A nanobody against a Providencia nucleotidyltransferase domain protein

Our starting design is a nanobody that sits on a mostly helical face of its target, a polymerase beta nucleotidyltransferase domain-containing protein from Providencia.

Here is the target: MAIDRQGRITTLAPVEYQAQFKQVIDDAIAHLKLSLNNRLHSIYVYGSVAKGQAVQYRSDLDLCLILTQKLNETEQRQLNEAHSYLEKTHDIVSKIDFDIGILADVIDECNQFSWGYWLKHHCRCVFGDDLSLRFAPFLPSKDIAIAVNGDFVDVLTQYIDELKNTADANKRRLIQRAAARKLLRSTNILHDNNDTSWPESLNEYAERVMALFPECKEQIHYFLQESYQPQDNTNIFISKLEHFILWLNKHYLQQQ

And here is the starting nanobody: QLQLVESGGGLVQAGGSLRLSCTASGSTSSMGWFRQGPGKEREFVAYIIDLLGYTYYADSVKGRFTISRDNAKNTLYLQMNSLKSEDTAVYYCAAFQKGPIVQRVWGKGTRVTVSS

Structure prediction before any mutation:
Amino acid sequence: MAIDRQGRITTLAPVEYQAQFKQVIDDAIAHLKLSLNNRLHSIYVYGSVAKGQAVQYRSDLDLCLILTQKLNETEQRQLNEAHSYLEKTHDIVSKIDFDIGILADVIDECNQFSWGYWLKHHCRCVFGDDLSLRFAPFLPSKDIAIAVNGDFVDVLTQYIDELKNTADANKRRLIQRAAARKLLRSTNILHDNNDTSWPESLNEYAERVMALFPECKEQIHYFLQESYQPQDNTNIFISKLEHFILWLNKHYLQQQ
Amino acid sequence: QLQLVESGGGLVQAGGSLRLSCTASGSTSSMGWFRQGPGKEREFVAYIIDLLGYTYYADSVKGRFTISRDNAKNTLYLQMNSLKSEDTAVYYCAAFQKGPIVQRVWGKGTRVTVSS
């Protein structure tokens, strides 16, 4: 469980970056500074690289970029060029993802349970003024659960559409895995405000929802298998995913 | 900068009908209707998942209210029939703003008053 001794959600440990990934981070910082100049406020790493758990040639480099204002068309092209250069230069990562926020939005109080939570608990600052320092570690809450998982219907139905339009079996397996992982994390949308726990691993998400709703145990075990090694027929996977989306959304809406 | 604008509220006698509209100023992923009665917390009314062809209704409105969406106009509707005094509330539509971080957006609401 991702809870400290004061009952707050834990922050990432300040582990040393793996040396090969540190080189990618440093190169990304240098190129983004040149490409964005004074538009670039701060850069954060999240995901497996931030945790020191990245696997060479398989893991993504996940970056949050906070900009002082929206990019114009020329600045967007410069960012796209930097992105392409970095991906071509650094084959150690499978891709580089940029999540972009605008400073005014990120520091807005109405976004504390989305941007504030994300920066505080999932990100490590590698450039600029660290905005996560504006927030104390958060307590588990329904507000965070909704802010993080409220997109689950839209995201999961988009995965279904992608599966229906993807001919390559290997690509379909990757999509099935991603959808199963998103589904399991999304069960946290049913978080009760009296619950002092906060799941971190896919197994922890699964155990919590099965404890709250024993009727979903068989479905959750199915998605756990698909989250590790997808093997099922795509049409069967879609049918089971649709059914569980409807189930999860029904229970979410009943709590509203 | 997603903005939601509800319309169609008003005063209606019990047993009457109203149709609410909610127009989004930009691209949205999903939309639903919620309401807040006097001195009560905001509660779920109706929700639609267009891609799955599925609709949800609160038990208190099932059979009387119908949710629909016109994707070409990015507009959500709520047809309210057989209105009761307990349906008196401010009705809100809600949607999620597209972006790197999930954000639910609420309209300012439209008032429905059902007189006996």
């Amino acid at each position: 469980m991702a809870i400290d001794r004061q009952g707050r959600i834990t922050t990432l440990a300040p582990v040393e970056y793996q040396a090969q990934f540190k080189q990618v981070i440093d190169d990304a910082i240098a190129h983004l500074k040149l490409s964005l100049n004074n538009r670039l406020h701060s850069i954060y790493v999240y995901g497996s690289v931030a945790k020191g758990q990245a696997v060479q040639y398989r893991s993504d480099l996940d970056l949050c970029l906070i900009l002082t204002q929206k990019l114009n068309e020329t600045e967007q092209r410069q960012l796209n060029e930097a992105h392409s250069y970095l991906e071509k230069t650094h084959d150690i990562v499978s891709k580089i993802d940029f999540d972009i926020g605008i400073l005014a939005d990120v520091i807005d109080e109405c976004n504390q349970f989305s941007w504030g939570y994300w920066l505080k608990h999932h990100c490590r600052c590698v450039f600029g003024d660290d905005l996560s320092l504006r927030f104390a570690p958060f307590l588990p809450s329904k507000d965070i659960a909704i802010a993080v998982n409220g997109d689950f219907v839209d995201v999961l139905t988009q995965y279904i559409d992608e599966l229906k339009n993807t001919a390559d079996a290997n690509k379909r397996r990757l999509i099935q895995r991603a959808a199963a992982r998103k589904l399991l994390r999304s069960t946290n949308i049913l978080h009760d405000n009296n619950d002092t726990s906060w799941p971190e691993s896919l197994n922890e998400y699964a155990e919590r929802v099965m404890a709250l709703f024993p009727e979903c145990k068989e479905q959750i075990h199915y998605f756990l298998q698909e989250s590790y090694q997808p093997q099922d027929n795509t049409n069967i996977f879609i049918s089971k995913l649709e059914h569980f989306i409807l189930w999860l959304n029904k229970h979410y809406l009943q709590q509203q | 900068q997603l903005q939601l604008v509800e319309s169609g509220g008003g005063l209606v006698q019990a047993g009457g009908s109203l149709r609410l509209s909610c127009t989004a100023s930009g691209s949205t992923s999903s939309m639903g209707w919620f309401r807040q009665g006097p001195g009560k917390e905001r509660e779920f009314v109706a929700y639609i998942i267009d891609l799955l062809g599925y609709t949800y209704y609160a038990d208190s409105v099932k059979g009387r209210f119908t949710i629909s969406r016109d994707n070409a106009k990015n507009t959500l509707y709520l047809q309210m029939n057989s209105l009761k005094s307990e349906d008196t509330a401010v009705y809100y539509c809600a949607a999620f703003q597209k972006g790197p971080i999930v954000q639910r957006v609420w309209g300012k609401g439209t008032r429905v008053t059902v007189s006996s």

Every structure here is predicted, and every judgment about binding is computed from those structures rather than measured. Numbering runs sequentially along each chain, with no antibody scheme.

Binder residues S29, S30, I49, L51, F96 and V102 line the target's helical stretch from G150 to T157. Binder Y47, L52, Y54 and Y56 lean on its last helix, between E242 and L253, while binder F44 makes a backbone-to-backbone hydrogen bond with target Q256. From the nanobody's third hypervariable loop, P100 and I101 reach a patch around target W115. We compare each mutant with the running best, initially this design.

We begin with S30Y and Y56T. The predicted verdict is a large loss. Binder S30 hydrogen bonds to target D154, and binder Y56 bonds to the backbone of target L246 while lying against L246, N249, K250 and L253. The mutant cannot be placed reliably, so we can only infer that tyrosine crowds the first site or threonine underfills the second.

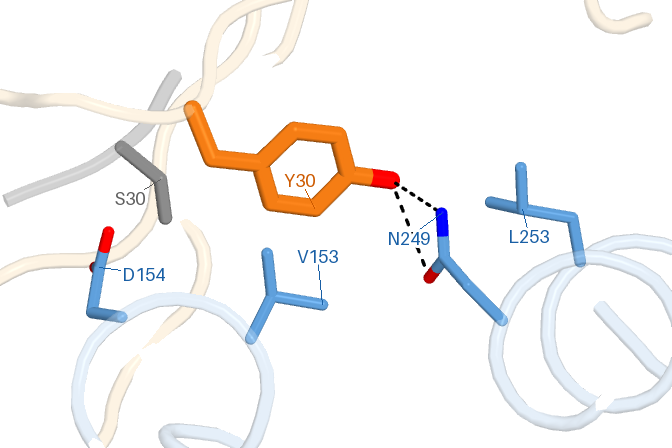
S30Y beside target V153, D154, N249 and L253, with the old side chain gray, the new one orange and target residues blue. These views use one predicted model apiece and draw its polar contacts as dashes; some don't hold up in repeat predictions, and the text doesn't count them.

If we make L51V and Y56L, the running best is predicted to remain the better binder. Valine still touches target T157. Leucine at 56 keeps target K250 and L253 but loses L246 and N249, and has no hydroxyl for the hydrogen bond. Binder F44 also releases target Q256. Position 56 looks the likelier cause, though the pair cannot prove it.

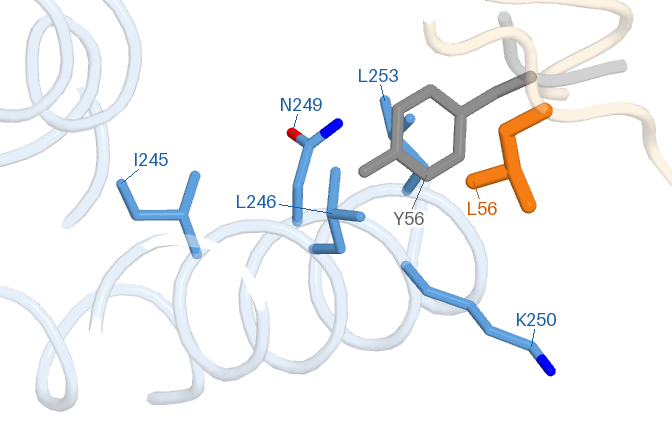
Y56L among target I245, L246, N249, K250 and L253.

The I101Y, V102K mutant loses predicted affinity. Isoleucine rests on target S114, W115 and W118, whereas tyrosine leaves them to hydrogen bond with D105. Lysine gives up valine's packing on target G150 and D151 and only grazes I146 through V148. The binder's bonds to target Q256 and N111 also go. One new polar contact apparently cannot repay all that.

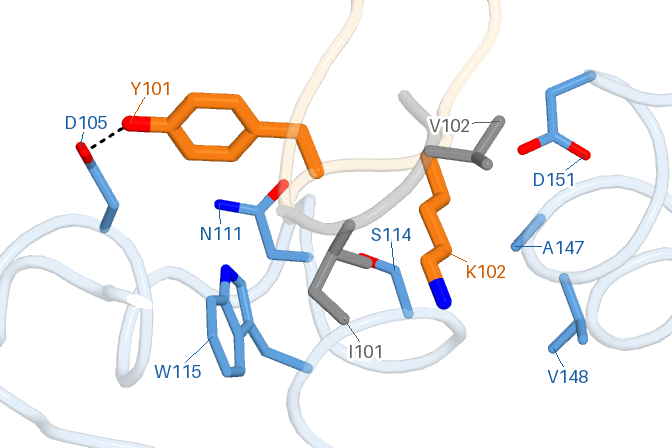
I101Y and V102K with target D105, S114, W115, V148 and D151.

Now take S30T with L51I. The computed verdict is a large loss. Serine bonds to target D154 and leucine touches T157, but their replacements have no dependable pose to inspect. Both substitutions look conservative, yet each adds a branch next to the backbone, which may be hard to accommodate.

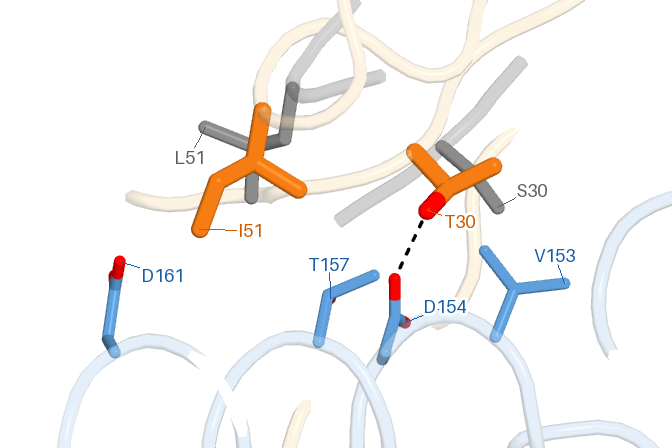
L51I and S30T near target V153, D154, T157 and D161.

If Y54M and V102K go in, the running best is expected to bind far better than the mutant. The original tyrosine covers target L246, and the valine meets G150 and D151. No trustworthy arrangement emerges afterward, so contacts cannot explain the drop. Lysine at 102 is again under suspicion, but again it has company.

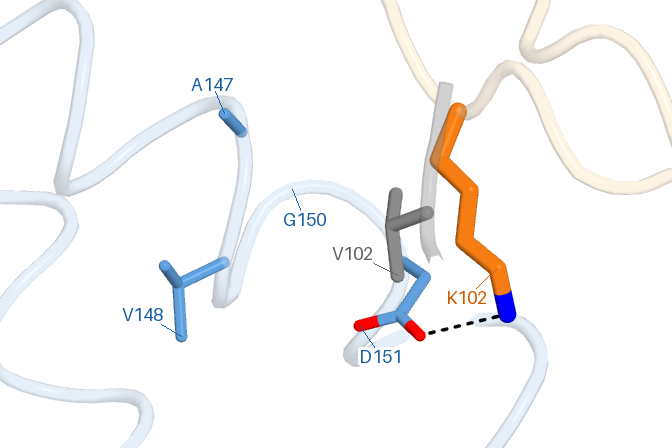
V102K beside target A147, V148, G150 and D151.

The S30T, I49V mutant suffers a steep fall in modelled affinity. It alters the serine bonded to target D154 and shortens the isoleucine lying on V153, and its placement is uncertain. With S30T common to two heavy losses, we might infer that binder position 30 has little room for an extra methyl group.

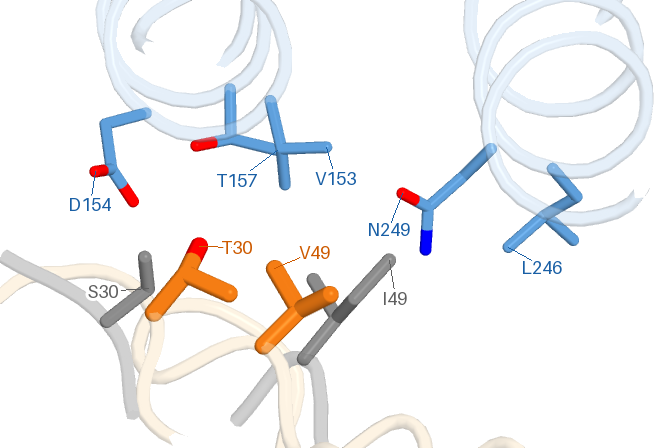
I49V and S30T, laid onto the earlier design's pose, with target V153, D154, T157, L246 and N249.

Next come P100N and I101F. The prediction is a loss. Binder P100 touches the target's I100 and W115; asparagine keeps W115 and hydrogen bonds to target D99 and the I100 backbone. Phenylalanine retains isoleucine's partners, and binder V102 gains a backbone bond to target A147. These local contacts do not explain the result, although farther away binder F44 loses its hold on target Q256.

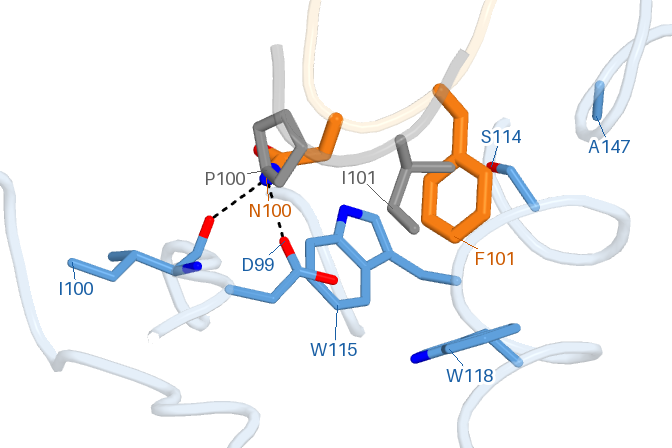
I101F and P100N with target D99, I100, S114, W115, W118 and A147.

If we combine F96Q, I101Y and V102L, the running best stays far ahead in predicted binding. Phenylalanine lies against target G150, which glutamine merely brushes. Leucine meets target V148 in place of G150 and D151, and tyrosine again leaves the tryptophans, this time for target C110 and N111. Binder F44 detaches too. Lost nonpolar packing is a plausible common thread.

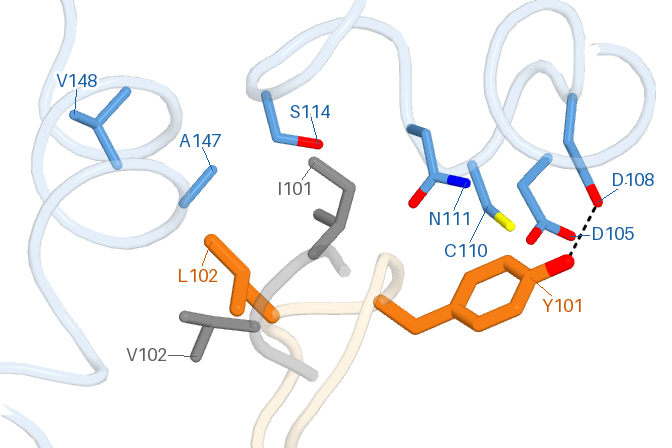
I101Y and V102L near target C110, N111, S114 and V148, with the old binder laid onto the new pose.

The S29K, F96D mutant has lower computed affinity. Lysine keeps serine's contact with target D154 and adds a hydrogen bond to Q158, but aspartate hardly reaches G150. Elsewhere the binder gains contact with target A147 and loses Q256. A glycine in a helix leaves a shallow hollow that a ring can cover, and a small acid probably suits it poorly, especially beside target D151 and D154.

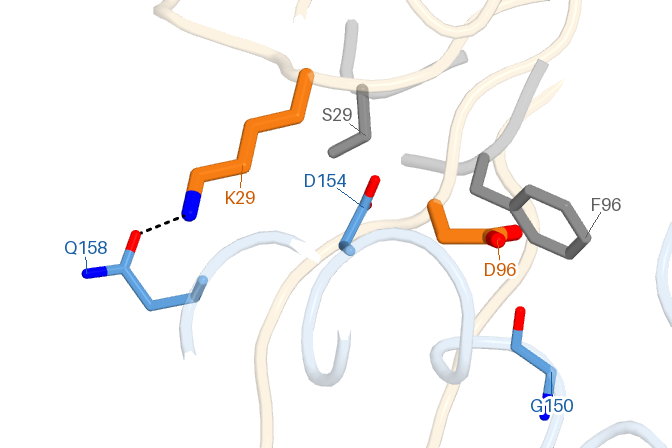
S29K and F96D with target G150, D154 and Q158.

Consider S29Y with V102Q. The modelled verdict is a loss. Tyrosine extends beyond serine's partner, target D154, to T157 and Q158, and hydrogen bonds to D161. Glutamine keeps target D151 but loses G150. Meanwhile binder L52 leaves target T157, and binder F44 loses its backbone bond. Extra contacts in one place need not improve the whole interface.

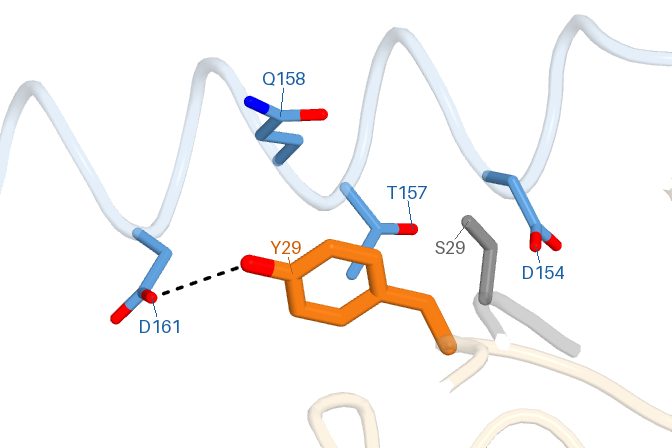
S29Y beside target D154, T157, Q158 and D161, with the old binder laid onto the new pose.

If P100K and I101P go ahead, the running best is predicted to be outperformed. Binder position 100 trades target I100 and W115 for Y46 and W118, and its backbone bonds to target D99. Proline at 101 keeps target S114, W115 and W118. Binder V102 gains a backbone bond to target A147, while binder Q103 loses its bond to N111. Lysine's long hydrocarbon stem may suit the aromatic rings while proline steadies the loop. We carry both substitutions forward.

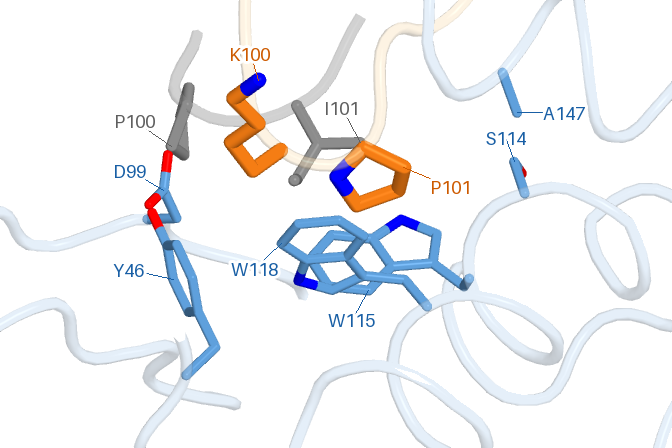
P100K and I101P with target Y46, D99, S114, W115 and W118, the old binder laid onto the new pose.

On that background, the L51F, V102P mutant gains predicted affinity. Where leucine touches only target T157, phenylalanine also spans I160 and D161. Proline keeps target D151 and exchanges A147 and G150 for V148; it has no amide hydrogen, and the backbone bond to A147 disappears. Broader packing or a stiffer loop may outweigh that cost, but we cannot separate them. Both join the running best.

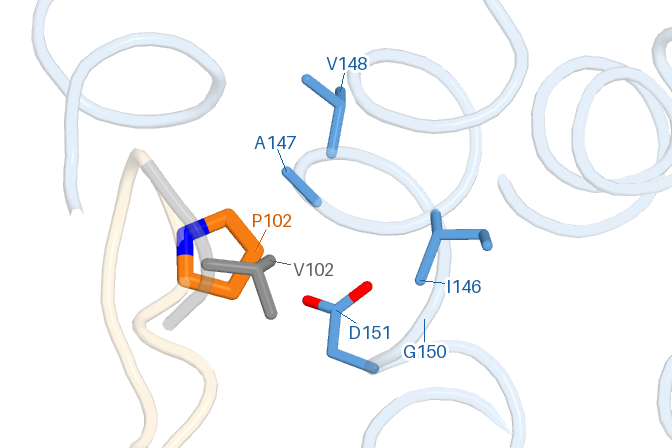
V102P beside target I146, A147, V148, G150 and D151.

We turn to S29N and F96N. The computed verdict is a large loss. Serine touches target D154 and bonds to T157, whereas asparagine at 29 bonds to D154, and binder S30 loses its own bonds to that aspartate. At 96, the ring's packing on target G150 and D151 dwindles to a glancing touch on G150 and D154. Binder K100 gains a salt bridge to target D99, apparently too little compensation.

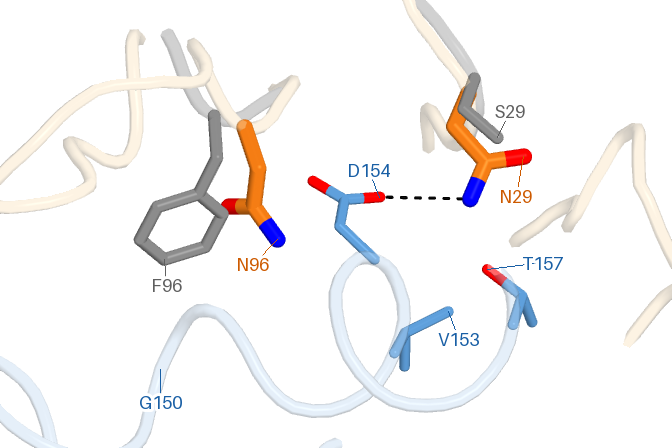
F96N and S29N with target G150, V153, D154 and T157, the old binder laid onto the new pose.

If we apply F51L, K100P and P101I, the running best remains much the stronger predicted binder. These restore the starting residues everywhere except 102. Leucine gives up target I160 and D161, proline at 100 keeps D99 but loses Y46 and W118, and isoleucine holds the same patch as before. This suggests that V102P alone does not account for the progress so far.

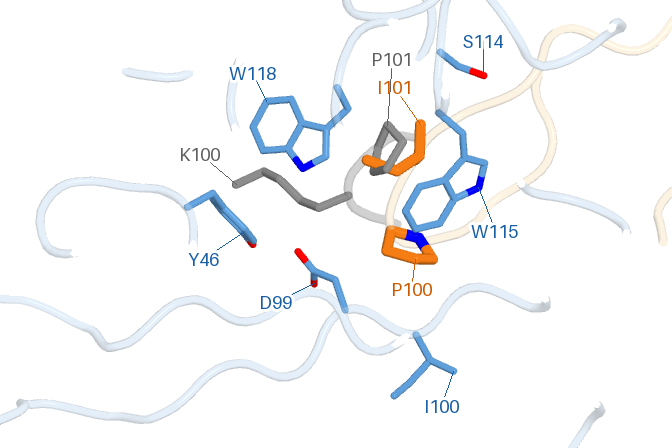
K100P and P101I among target Y46, D99, I100, S114, W115 and W118.

The Y56W, F96S mutant loses a great deal of predicted affinity. Tryptophan lacks the hydroxyl that tyrosine offers the backbone of target L246, and serine lacks the ring that covers target G150 and D151. Either could matter, but the modelled complex is too uncertain to tell us.

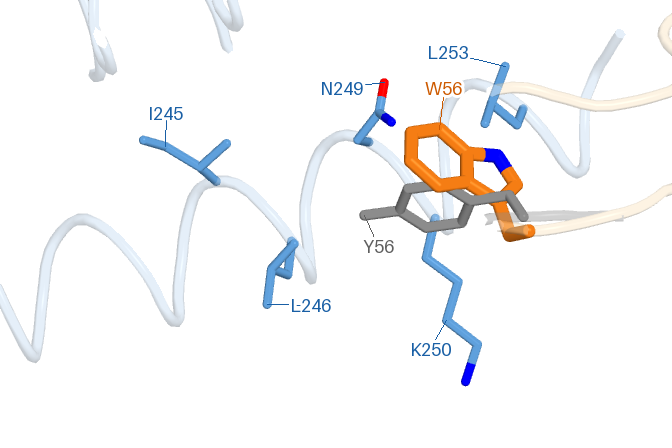
Y56W, laid onto the earlier design's pose, with target I245, L246, N249, K250 and L253.

Now take S29N, S30G and K98T together. The predicted verdict is a gain. Asparagine keeps serine's contact with target D154 and its bond to T157, adding packing on T157 and a bond from its own backbone to D154. Glycine gives up the side-chain bond to D154 but retains the backbone one, so smallness may matter more there than a hydroxyl. Threonine exchanges lysine's bond to target Q158 for packing on D151, D154 and V155, and binder F96 picks up target I146. No single substitution can claim the credit, and all three are kept.

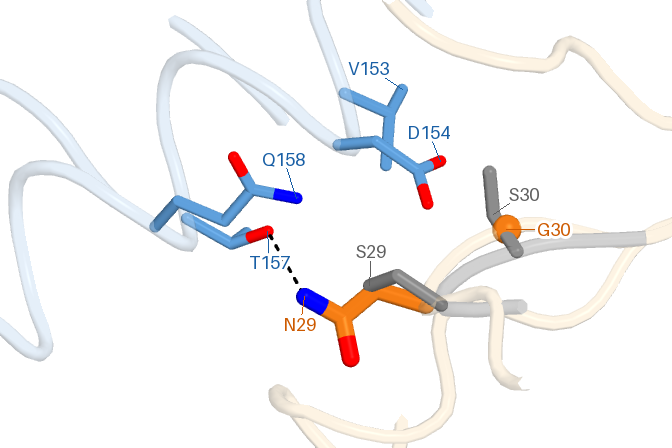
S29N and S30G beside target V153, D154, T157 and Q158.

That mutant is the best overall, with a confidently modelled interface and far better predicted binding than the start. It carries S29N, S30G, L51F, K98T, P100K, I101P and V102P.

Here is its sequence: QLQLVESGGGLVQAGGSLRLSCTASGSTNGMGWFRQGPGKEREFVAYIIDFLGYTYYADSVKGRFTISRDNAKNTLYLQMNSLKSEDTAVYYCAAFQTGKPPQRVWGKGTRVTVSS

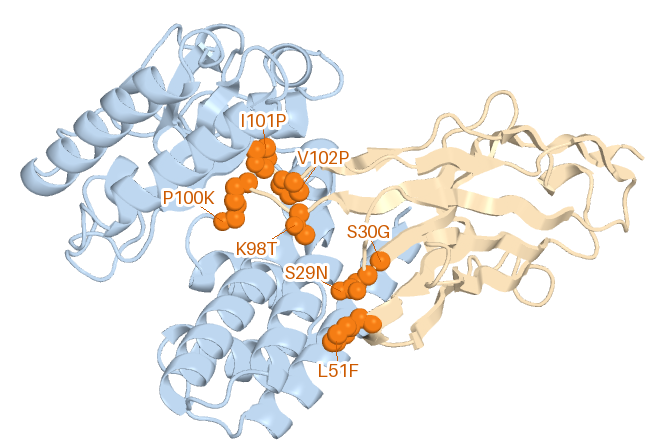
The whole final complex, with the target pale blue, the binder pale orange and side chains that differ from the start as orange spheres.

So what does this target want? Since substitutions always come in groups, the preferences are inferences. Along the target helix from G150 to D161, the predictions favor phenylalanine at binder positions 96 and 51, a compact threonine at 98, and a very small residue at 30 whose backbone can reach target D154. Asparagine at 29 suits that setting, though it is no guarantee alone. Against the target's last helix, they favor keeping binder Y56, with both ring and hydroxyl, and its hydrophobic neighbors, along with the backbone bond from binder F44 to target Q256. In the loop by target Y46, W115 and W118, they favor lysine at 100 followed by two prolines.

The predictions argue against bulk or branching at binder position 30, polar replacements at 96, replacing the tyrosine at 56, aromatic rings at 101 and longer side chains at 102. They also discourage trading established packing for a new hydrogen bond.